Biochemist: The target is a DUF2267 domain-containing protein from Marinobacter: MQSSINIVDHNIKTINTWLNDISNELDGIGEEEAWARLKAVLQTLRDRITVTEAADFAAQLPIIVRGLYFEGWHPAETPHKWRDRADYMDAFNHKLEGEANGEETLKAVLRVLDRHLDSNELIQIKEMHPKELWDLWPQ

The starting nanobody, numbered sequentially along its chain, is: EVQLVESGGGLVQPGRSLTLSCAASGSTISGYLMGWYRQAPGKQRELVAAIILLLTGYADSVKGRFTISRDNAKNSIYLQMNSLRPEDTALYYCARSSLLDLRPAYWGQGTQVTVSS

In silico complex, binder last:
């Protein structure tokens, strides 16, 4: 297969590793369910921070994950200032289509992101959130 | 059920351009790997262009001449084929993979492209 197609194949294999990890964290959920949860977490992080912060974080993501992160983004409407834990979790739960236990999902996906991203990058995103939310991130 | 319908094929002279379209129904194409394949008589079907989110890929034989694109609002992908050559003569298929799988799960019926003088 030619080099440009090989790049697509490589990136698919990379994101499959992330989805397998999410599945394992959430009791073996299917690949489409893991994809939906990754999307919801990434887009919640995206919508809570400024455009500049979102662009800086995106630069650290694998290209397919970056595409998912930016899908449907309306920067003029961000950042959303979800003021407390209840507002934040409500916003996240609205992005989860028909699934329960949003806090368990959010924590699990953040653990997977922590394994795959530079630790400083995820810590920077954490620090852009109110301190009452910091227990959602891995310690 | 996912259905894919190709259109835009035809008979063209070498050096000319043609745009293929693939309309999907039954499910969104957003987030899935989509591809254009071609099969010339007596040859194996080959992937010529692929797209997933922001990422595109091309076979070396078509790179620089063909461009794959996606319109999520129309649930469609396209293949712009420039500087066509007789070697591009083939039945062109649109395909959608299962989530994050390079192998296609759904195929269209194909649209014929013939490049000859």
């Amino acid at each position: 297969m030619q080099s440009s197609i090989n790049i697509v194949d490589h990136n698919i294999k990379t994101i499959n590793t992330w989805l397998n990890d999410i599945s394992n964290e959430l009791d073996g959920i299917g690949e489409e369910e893991a994809w939906a949860r990754l999307k919801a977490v990434l887009q919640t992080l995206r919508d809570r921070i400024t455009v500049t912060e979102a662009a800086d974080f995106a630069a650290q993501l694998p290209i397919i994950v970056r595409g998912l992160y930016f899908e449907g983004w309306h920067p003029a409407e961000t950042p959303h200032k979800w003021r407390d834990r209840a507002d934040y979790m409500d916003a996240f739960n609205h992005k989860l289509e028909g699934e329960a236990n949003g806090e368990e999902t959010l924590k699990a996906v953040l653990r997977v992101l922590d394994r795959h991203l530079d630790s400083n990058e995820l810590i920077q995103i954490k620090e852009m959130h109110p301190k009452e939310l910091w227990d959602l991130w891995p310690q | 059920e996912v259905q894919l319908v190709e259109s835009g094929g035809g008979l063209v002279q070498p050096g000319r351009s043609l745009t293929l379209s693939c309309a999907a129904s039954g499910s969104t194409i957003s987030g899935y790997l989509m591809g254009w394949y071609r099969q010339a008589p007596g040859k194996q079907r080959e992937l010529v262009a692929a797209i997933i989110l922001l990422l595109t890929g091309y076979a070396d034989s078509v790179k620089g001449r063909f461009t794959i694109s996606r319109d999520n609002a129309k649930n469609s992908i396209y293949l712009q084929m420039n500087s066509l050559r007789p070697e591009d003569t083939a039945l062109y298929y649109c395909a959608r993979s299962s989530l994050l799988d390079l192998r296609p799960a759904y195929w269209g019926q194909g649209t014929q492209v013939t490049v000859s003088s």

Structural biologist: All the structures here are modelled, and every effect on binding is a prediction rather than a measurement.

Biochemist: Does p.Leu53Ile leave the binder's affinity intact?

Structural biologist: No, predicted affinity drops sharply. Leu53, in CDR2, rests against the target's Trp35, Ile64, Gly67 and Leu68, whereas the mutant cannot be placed reliably. Isoleucine is similarly hydrophobic but branches closer to the backbone, so shape probably matters on this patch. The starting sequence remains the working design.

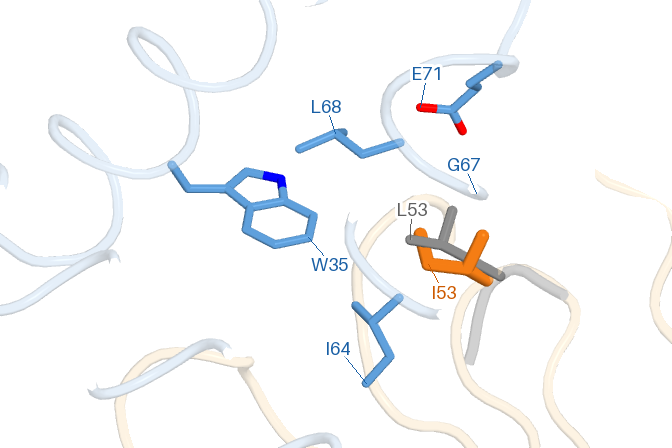
The p.Leu53Ile change is overlaid on the earlier pose, with the old side chain gray, the new one orange, and target Trp35, Ile64, Gly67 and Leu68 blue. Throughout, dashed lines are the polar contacts of just the one model drawn; only those that persist from model to model count as bonds in the text.

Biochemist: How's binding affected by p.Ala105Asp?

Structural biologist: Very negatively, in the prediction. Ala105 in CDR3 has no stable contact with the target, yet a charged aspartate there leaves no convincing binding mode. The contacts don't explain this, and alanine stays.

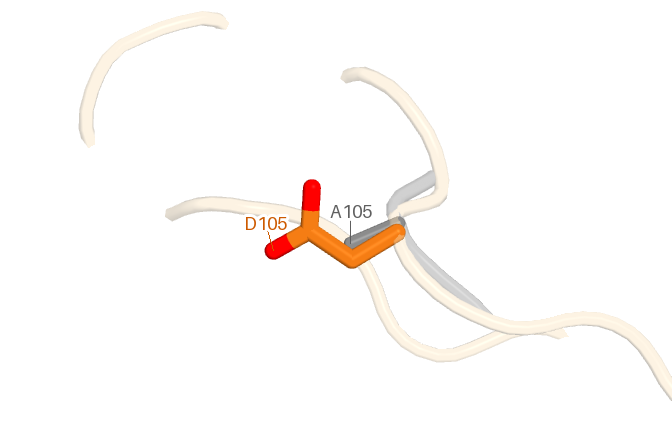
The p.Ala105Asp change is overlaid on the earlier pose, with no target residue near enough to draw.

Biochemist: Were the binder to carry p.Leu54Ile, how would it fare against the target?

Structural biologist: Likely worse than the working design. Leu54 in CDR2 lies against the target's Ile63, Arg66 and Gly67, while isoleucine keeps only Ile63. Branching nearer the backbone seems to cost reach along this helix, and leucine is retained.

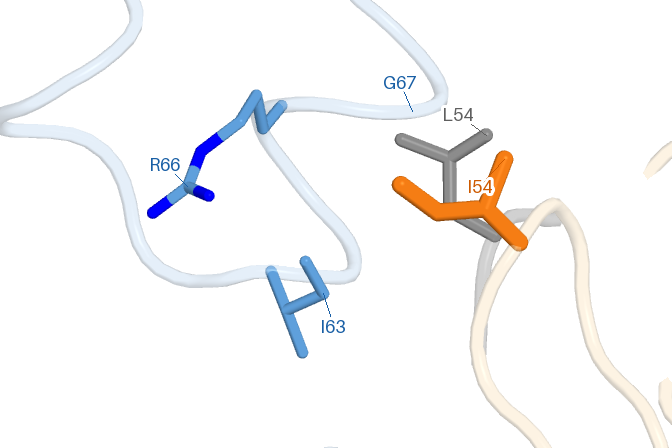
The p.Leu54Ile change is shown with target Ile63, Arg66 and Gly67.

Biochemist: Is binding worse or better with p.Ala59Leu?

Structural biologist: Worse, as modelled, so the change is dropped. Ala59 in CDR2 sits against the target's Gln2. Leucine loses that contact and only grazes the target's Ile5, suggesting that its extra hydrophobic bulk finds little to settle against.

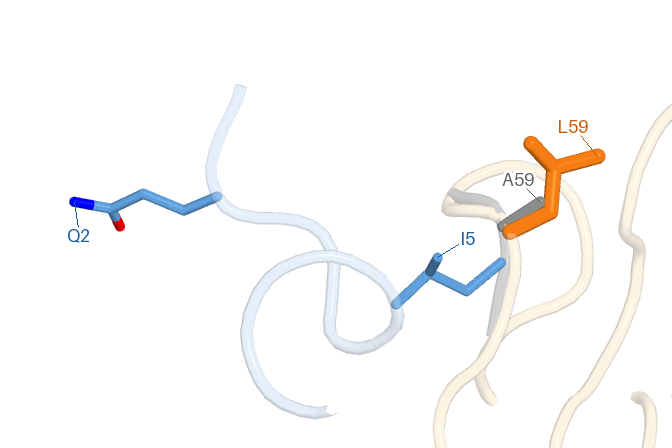
The p.Ala59Leu change is shown with target Gln2 and Ile5.

Biochemist: Does p.Ile52Trp favour or disfavour binding?

Structural biologist: It is predicted to disfavour binding strongly. Ile52 in CDR2 makes a hydrophobic contact with the target's Ile64, and the tryptophan mutant has no dependable placement. The indole ring may be too large for the space. Isoleucine stays.

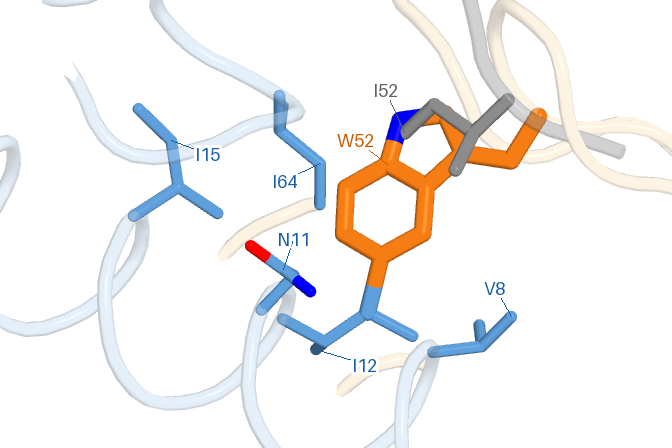
The p.Ile52Trp change is shown with target Val8, Asn11, Ile12, Ile15 and Ile64.

Biochemist: With p.Gly57Ala, p.Leu100Phe and p.Ala105Gln together, is binding tightened or loosened?

Structural biologist: Greatly loosened, by the look of the model, and none is kept. In the working design, CDR2's Gly57 skims the target's Ser4, Ile5 and Val8, while Ala105 has no lasting partner. CDR3's Leu100 nestles against the target's Ile15, Leu19 and Trp35, with a backbone hydrogen bond to Asn16. The mutant's position on the target is uncertain. Every change adds bulk, so crowding is plausible, but none can be singled out.

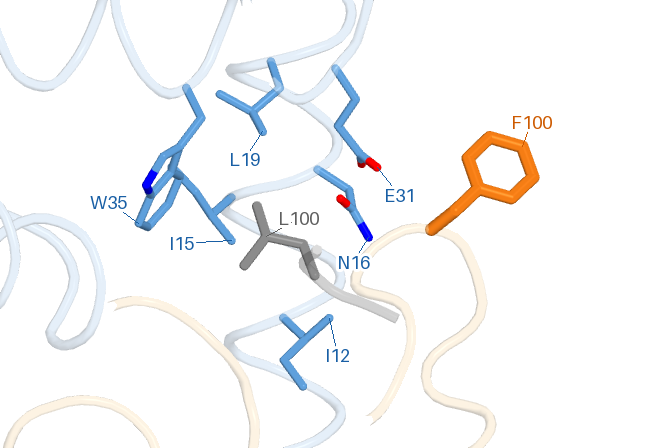
The p.Leu100Phe change is overlaid on the earlier pose beside target Ile15, Asn16, Leu19 and Trp35.

Biochemist: Does combining p.Gly31Trp, p.Leu55Phe and p.Gly57Tyr leave affinity intact?

Structural biologist: No, computed affinity falls steeply, and the set is discarded. Gly31 in CDR1 brushes the target's Trp35 and Glu71, and Gly57 lies lightly along its first helix. Leu55 in CDR2 fits against target Val8, Asn11, Ile63 and Ile64. With aromatic rings at all three positions, no credible complex emerges. They may overfill the interface, though their effects cannot be separated.

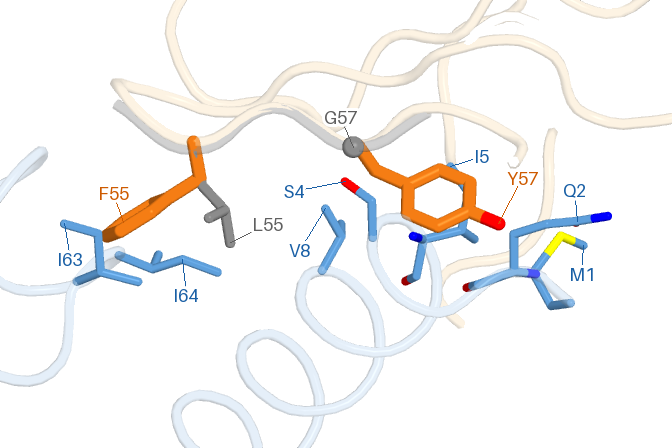
The p.Leu55Phe and p.Gly57Tyr changes are overlaid on the earlier pose near target Ser4, Ile5, Val8, Ile63 and Ile64.

Biochemist: How's binding affected by p.Leu53Gln?

Structural biologist: Negatively, and by a large predicted margin. Glutamine puts a polar amide where leucine meets the largely nonpolar patch around target Trp35, Ile64 and Leu68, and the mutant finds no clear binding mode. Taken with the isoleucine result, this suggests that both leucine's shape and its hydrophobicity count. Leu53 stays.

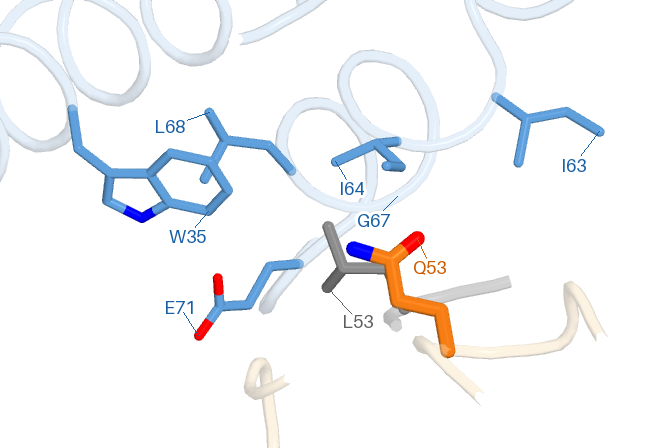
The p.Leu53Gln change is shown with target Trp35, Ile64, Gly67 and Leu68.

Biochemist: Were the binder to carry p.Gly31Asp, p.Thr56Leu and p.Leu100Ala, how would it fare?

Structural biologist: Likely better than the working design, according to the prediction. Where glycine made only glancing contact, Asp31 lies against the target's Trp35, hydrogen-bonds to it and forms a salt bridge with Lys39, although the like charge of Glu71 is close by. In CDR2, Thr56 grazed target Ser4 and Val8, and Leu56 grazes Ser3 and Val8. Ala100 gives up leucine's contacts with target Ile15, Leu19 and Trp35 but keeps the backbone hydrogen bond to Asn16. The aspartate is a tempting explanation, but this mutant doesn't isolate it. All three changes enter the working design.

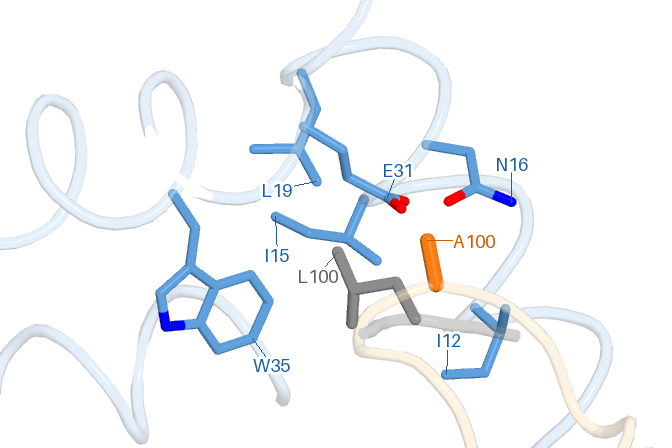
The p.Leu100Ala change is shown with target Ile15, Asn16, Leu19 and Trp35.

Biochemist: Is binding worse or better with p.Asp31Tyr?

Structural biologist: Much worse, as computed. Tyrosine leans on the target's Trp35, Leu68 and Glu71 and hydrogen-bonds to Lys39, but the salt bridge and the hydrogen bond to Trp35 are gone. Elsewhere, the binder's Ile52 gains contact with target Ile12, while its Leu54 loses target Arg66. A small, charged side chain seems to suit this spot better than a broad ring, and Asp31 is kept.

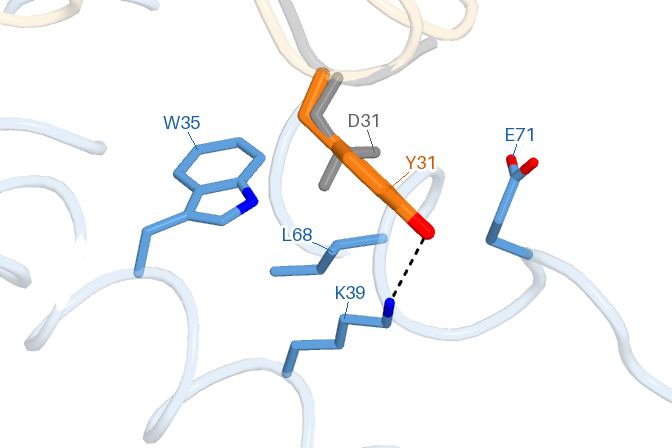
The p.Asp31Tyr change is shown with target Trp35, Lys39, Leu68 and Glu71.

Biochemist: Would you say p.Asp101Ser favours or disfavours binding?

Structural biologist: It favours binding in the model, and joins the working design. Either residue at this CDR3 position only brushes the target's Ile12, though the binder's Asp60 now meets target Ser3. Removing a charge beside a hydrophobic residue may help, but the local contacts offer no clear explanation.

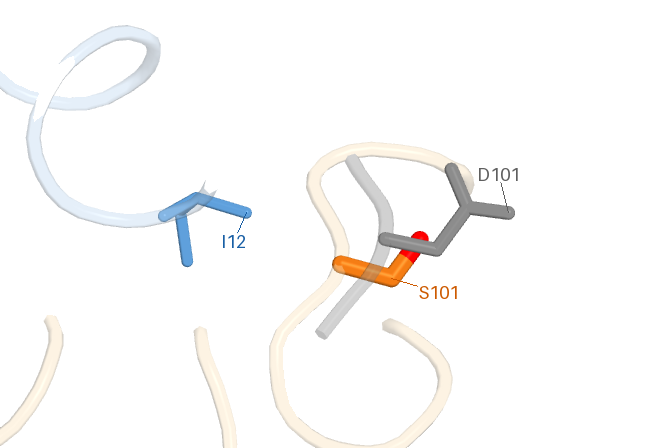
The p.Asp101Ser change is shown with target Ile12.

Biochemist: With p.Leu99Ile, is binding tightened or loosened?

Structural biologist: Tightened, going by the prediction, so it is carried forward. Both side chains at this CDR3 position rest against the target's Glu31, Glu32 and Trp35, and the binder's Leu33 actually loses its contact with target Ile12. Isoleucine might fit the surface or steady the loop better, but the contacts alone don't account for the gain.

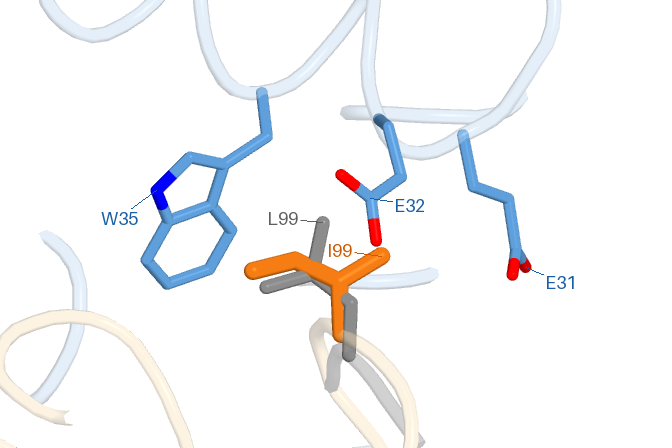
The p.Leu99Ile change is shown with target Glu31, Glu32 and Trp35.

Biochemist: Does p.Leu54Val leave affinity intact?

Structural biologist: No, a large drop is expected, and leucine stays. Valine holds on to the target's Ile63 but loses Arg66 and Gly67, just as isoleucine did, which again points to leucine's reach. The binder's Leu33 regains target Ile12, while its Ala100 loses a contact with target Trp35 that the working design has by now.

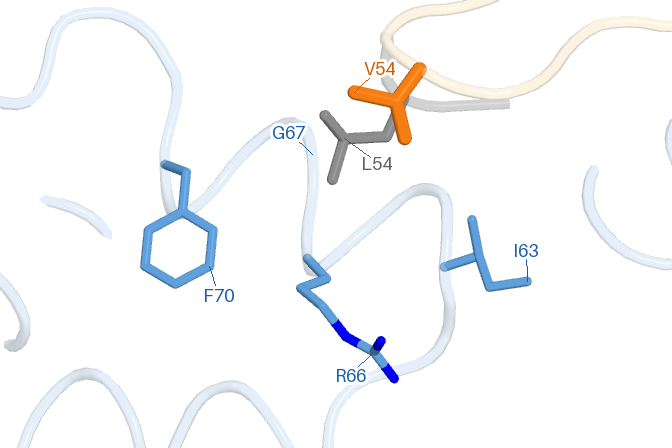
The p.Leu54Val change is shown with target Ile63, Arg66, Gly67 and Phe70.

Biochemist: How's binding affected by p.Leu55Trp?

Structural biologist: Very negatively, the modelling suggests. Leu55 bridges two target helices, touching Val8 and Asn11 on one and Ile63 and Ile64 on the other. With tryptophan there is no trustworthy arrangement of the complex, perhaps because the ring cannot fit between them. The working design is unchanged.

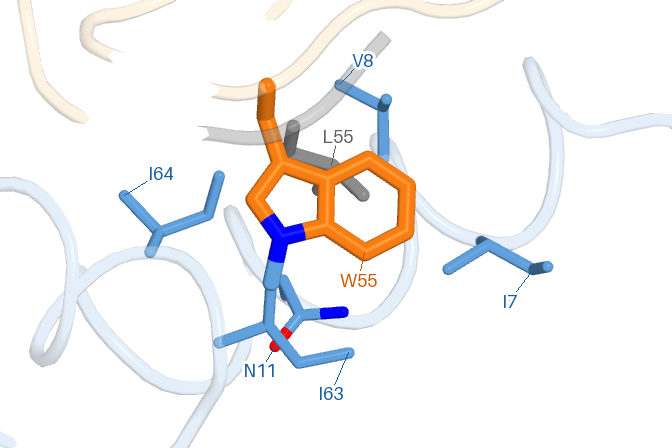
The p.Leu55Trp change is shown with target Ile7, Val8, Asn11, Ile63 and Ile64.

Biochemist: Were the binder to carry p.Tyr58Gln, how would it compare with the working design?

Structural biologist: Likely worse, on the computed evidence. Tyr58 in CDR2 makes a backbone hydrogen bond to the target's Ser4. Glutamine instead contacts and hydrogen-bonds to target Gln2, with backbone-to-backbone bonds to Ser3 and Ile5. The binder's Leu56 and Thr67 also engage Gln2, and its Leu33 regains Ile12, but Ala100 parts from target Trp35. New bonds near a potentially flexible chain end may not repay what is lost. Tyrosine is retained.

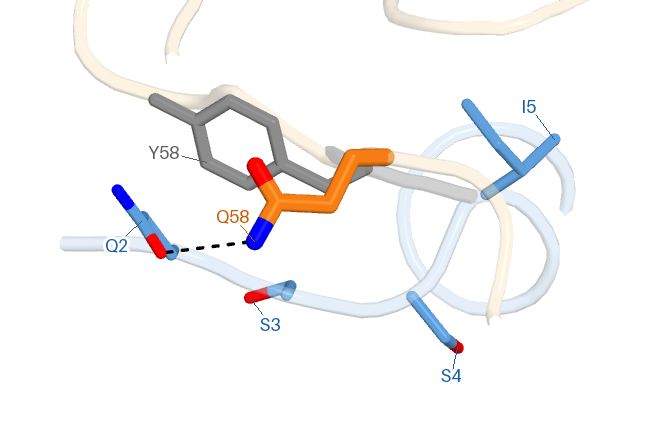
The p.Tyr58Gln change is shown with target Gln2, Ser3, Ser4 and Ile5.

Biochemist: Is binding worse or better with p.Leu53Ile, p.Gly57Glu and p.Tyr58Arg together?

Structural biologist: Far worse in the prediction, so none is adopted. Ile53 keeps the target's Trp35, Gly67 and Leu68 but loses Ile64 and Glu71, which leucine reaches in the working design. Unlike the lightly touching glycine, Glu57 presses on target Ser4, Ile5 and Ile7 and hydrogen-bonds to the backbone of Asn6, Ile7 and Val8. Arg58 preserves the backbone bond to Ser4. Meanwhile, the binder's Leu54 loses target Arg66 and Gly67, and its Leu55 loses Ile63. The position 53 change was very damaging alone in the starting design and probably contributes, but the others' shares are unknown.

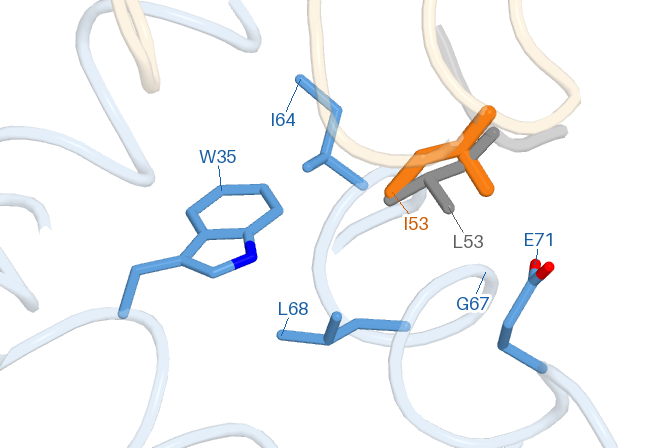
The p.Leu53Ile change is shown with target Trp35, Ile64, Gly67, Leu68 and Glu71.

Biochemist: Which design comes out best overall?

Structural biologist: The one carrying p.Gly31Asp, p.Thr56Leu, p.Leu99Ile, p.Leu100Ala and p.Asp101Ser. It is predicted to bind far better than the start, and its interface is modelled with confidence. Its sequence is: EVQLVESGGGLVQPGRSLTLSCAASGSTISDYLMGWYRQAPGKQRELVAAIILLLLGYADSVKGRFTISRDNAKNSIYLQMNSLRPEDTALYYCARSSIASLRPAYWGQGTQVTVSS

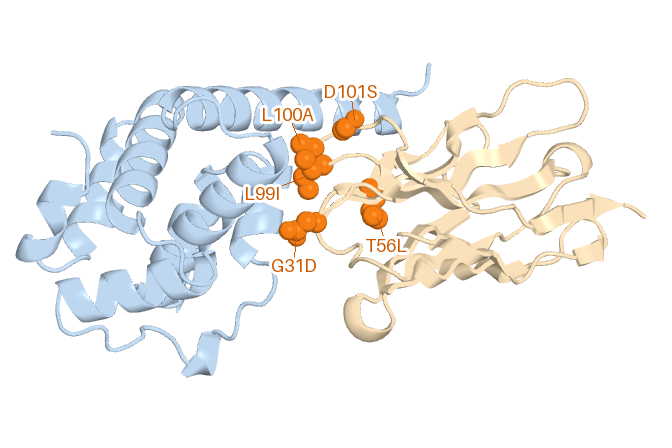
The whole final complex is shown with the target pale blue, the binder pale orange and the side chains that differ from the start as orange spheres.

Biochemist: So what does this target want from a binder?

Structural biologist: The predictions favour a closely fitted aliphatic CDR2. Ile52, Leu53, Leu54 and Leu55 cover the target's surface from Ile63 to Leu68 and extend to Val8, Asn11 and Trp35. In CDR1, they favour aspartate at 31, facing target Trp35 and Lys39, while Tyr32 hydrogen-bonds to target Glu32. In CDR3, they prefer isoleucine at 99, against target Glu31, Glu32 and Trp35, and serine at 101. Alanine at 100 suffices for the backbone bond to target Asn16, though neither it nor Leu56 is tested alone.

Around this core, the binder's Tyr58 bonds through its backbone to target Ser4 and is preferred to glutamine. Its Leu47 meets Ile5, Leu102 meets Asp9, and framework Arg70 and Asn72 form a salt bridge and a hydrogen bond with Glu71, although no mutant probes these positions.

The predictions argue against branching near the backbone at 53 or 54, glutamine at 53, tryptophan at 52 or 55, tyrosine at 31, leucine at 59 and aspartate at 105. They also favour preserving the central hydrophobic fit over adding hydrogen bonds near the target's N-terminus.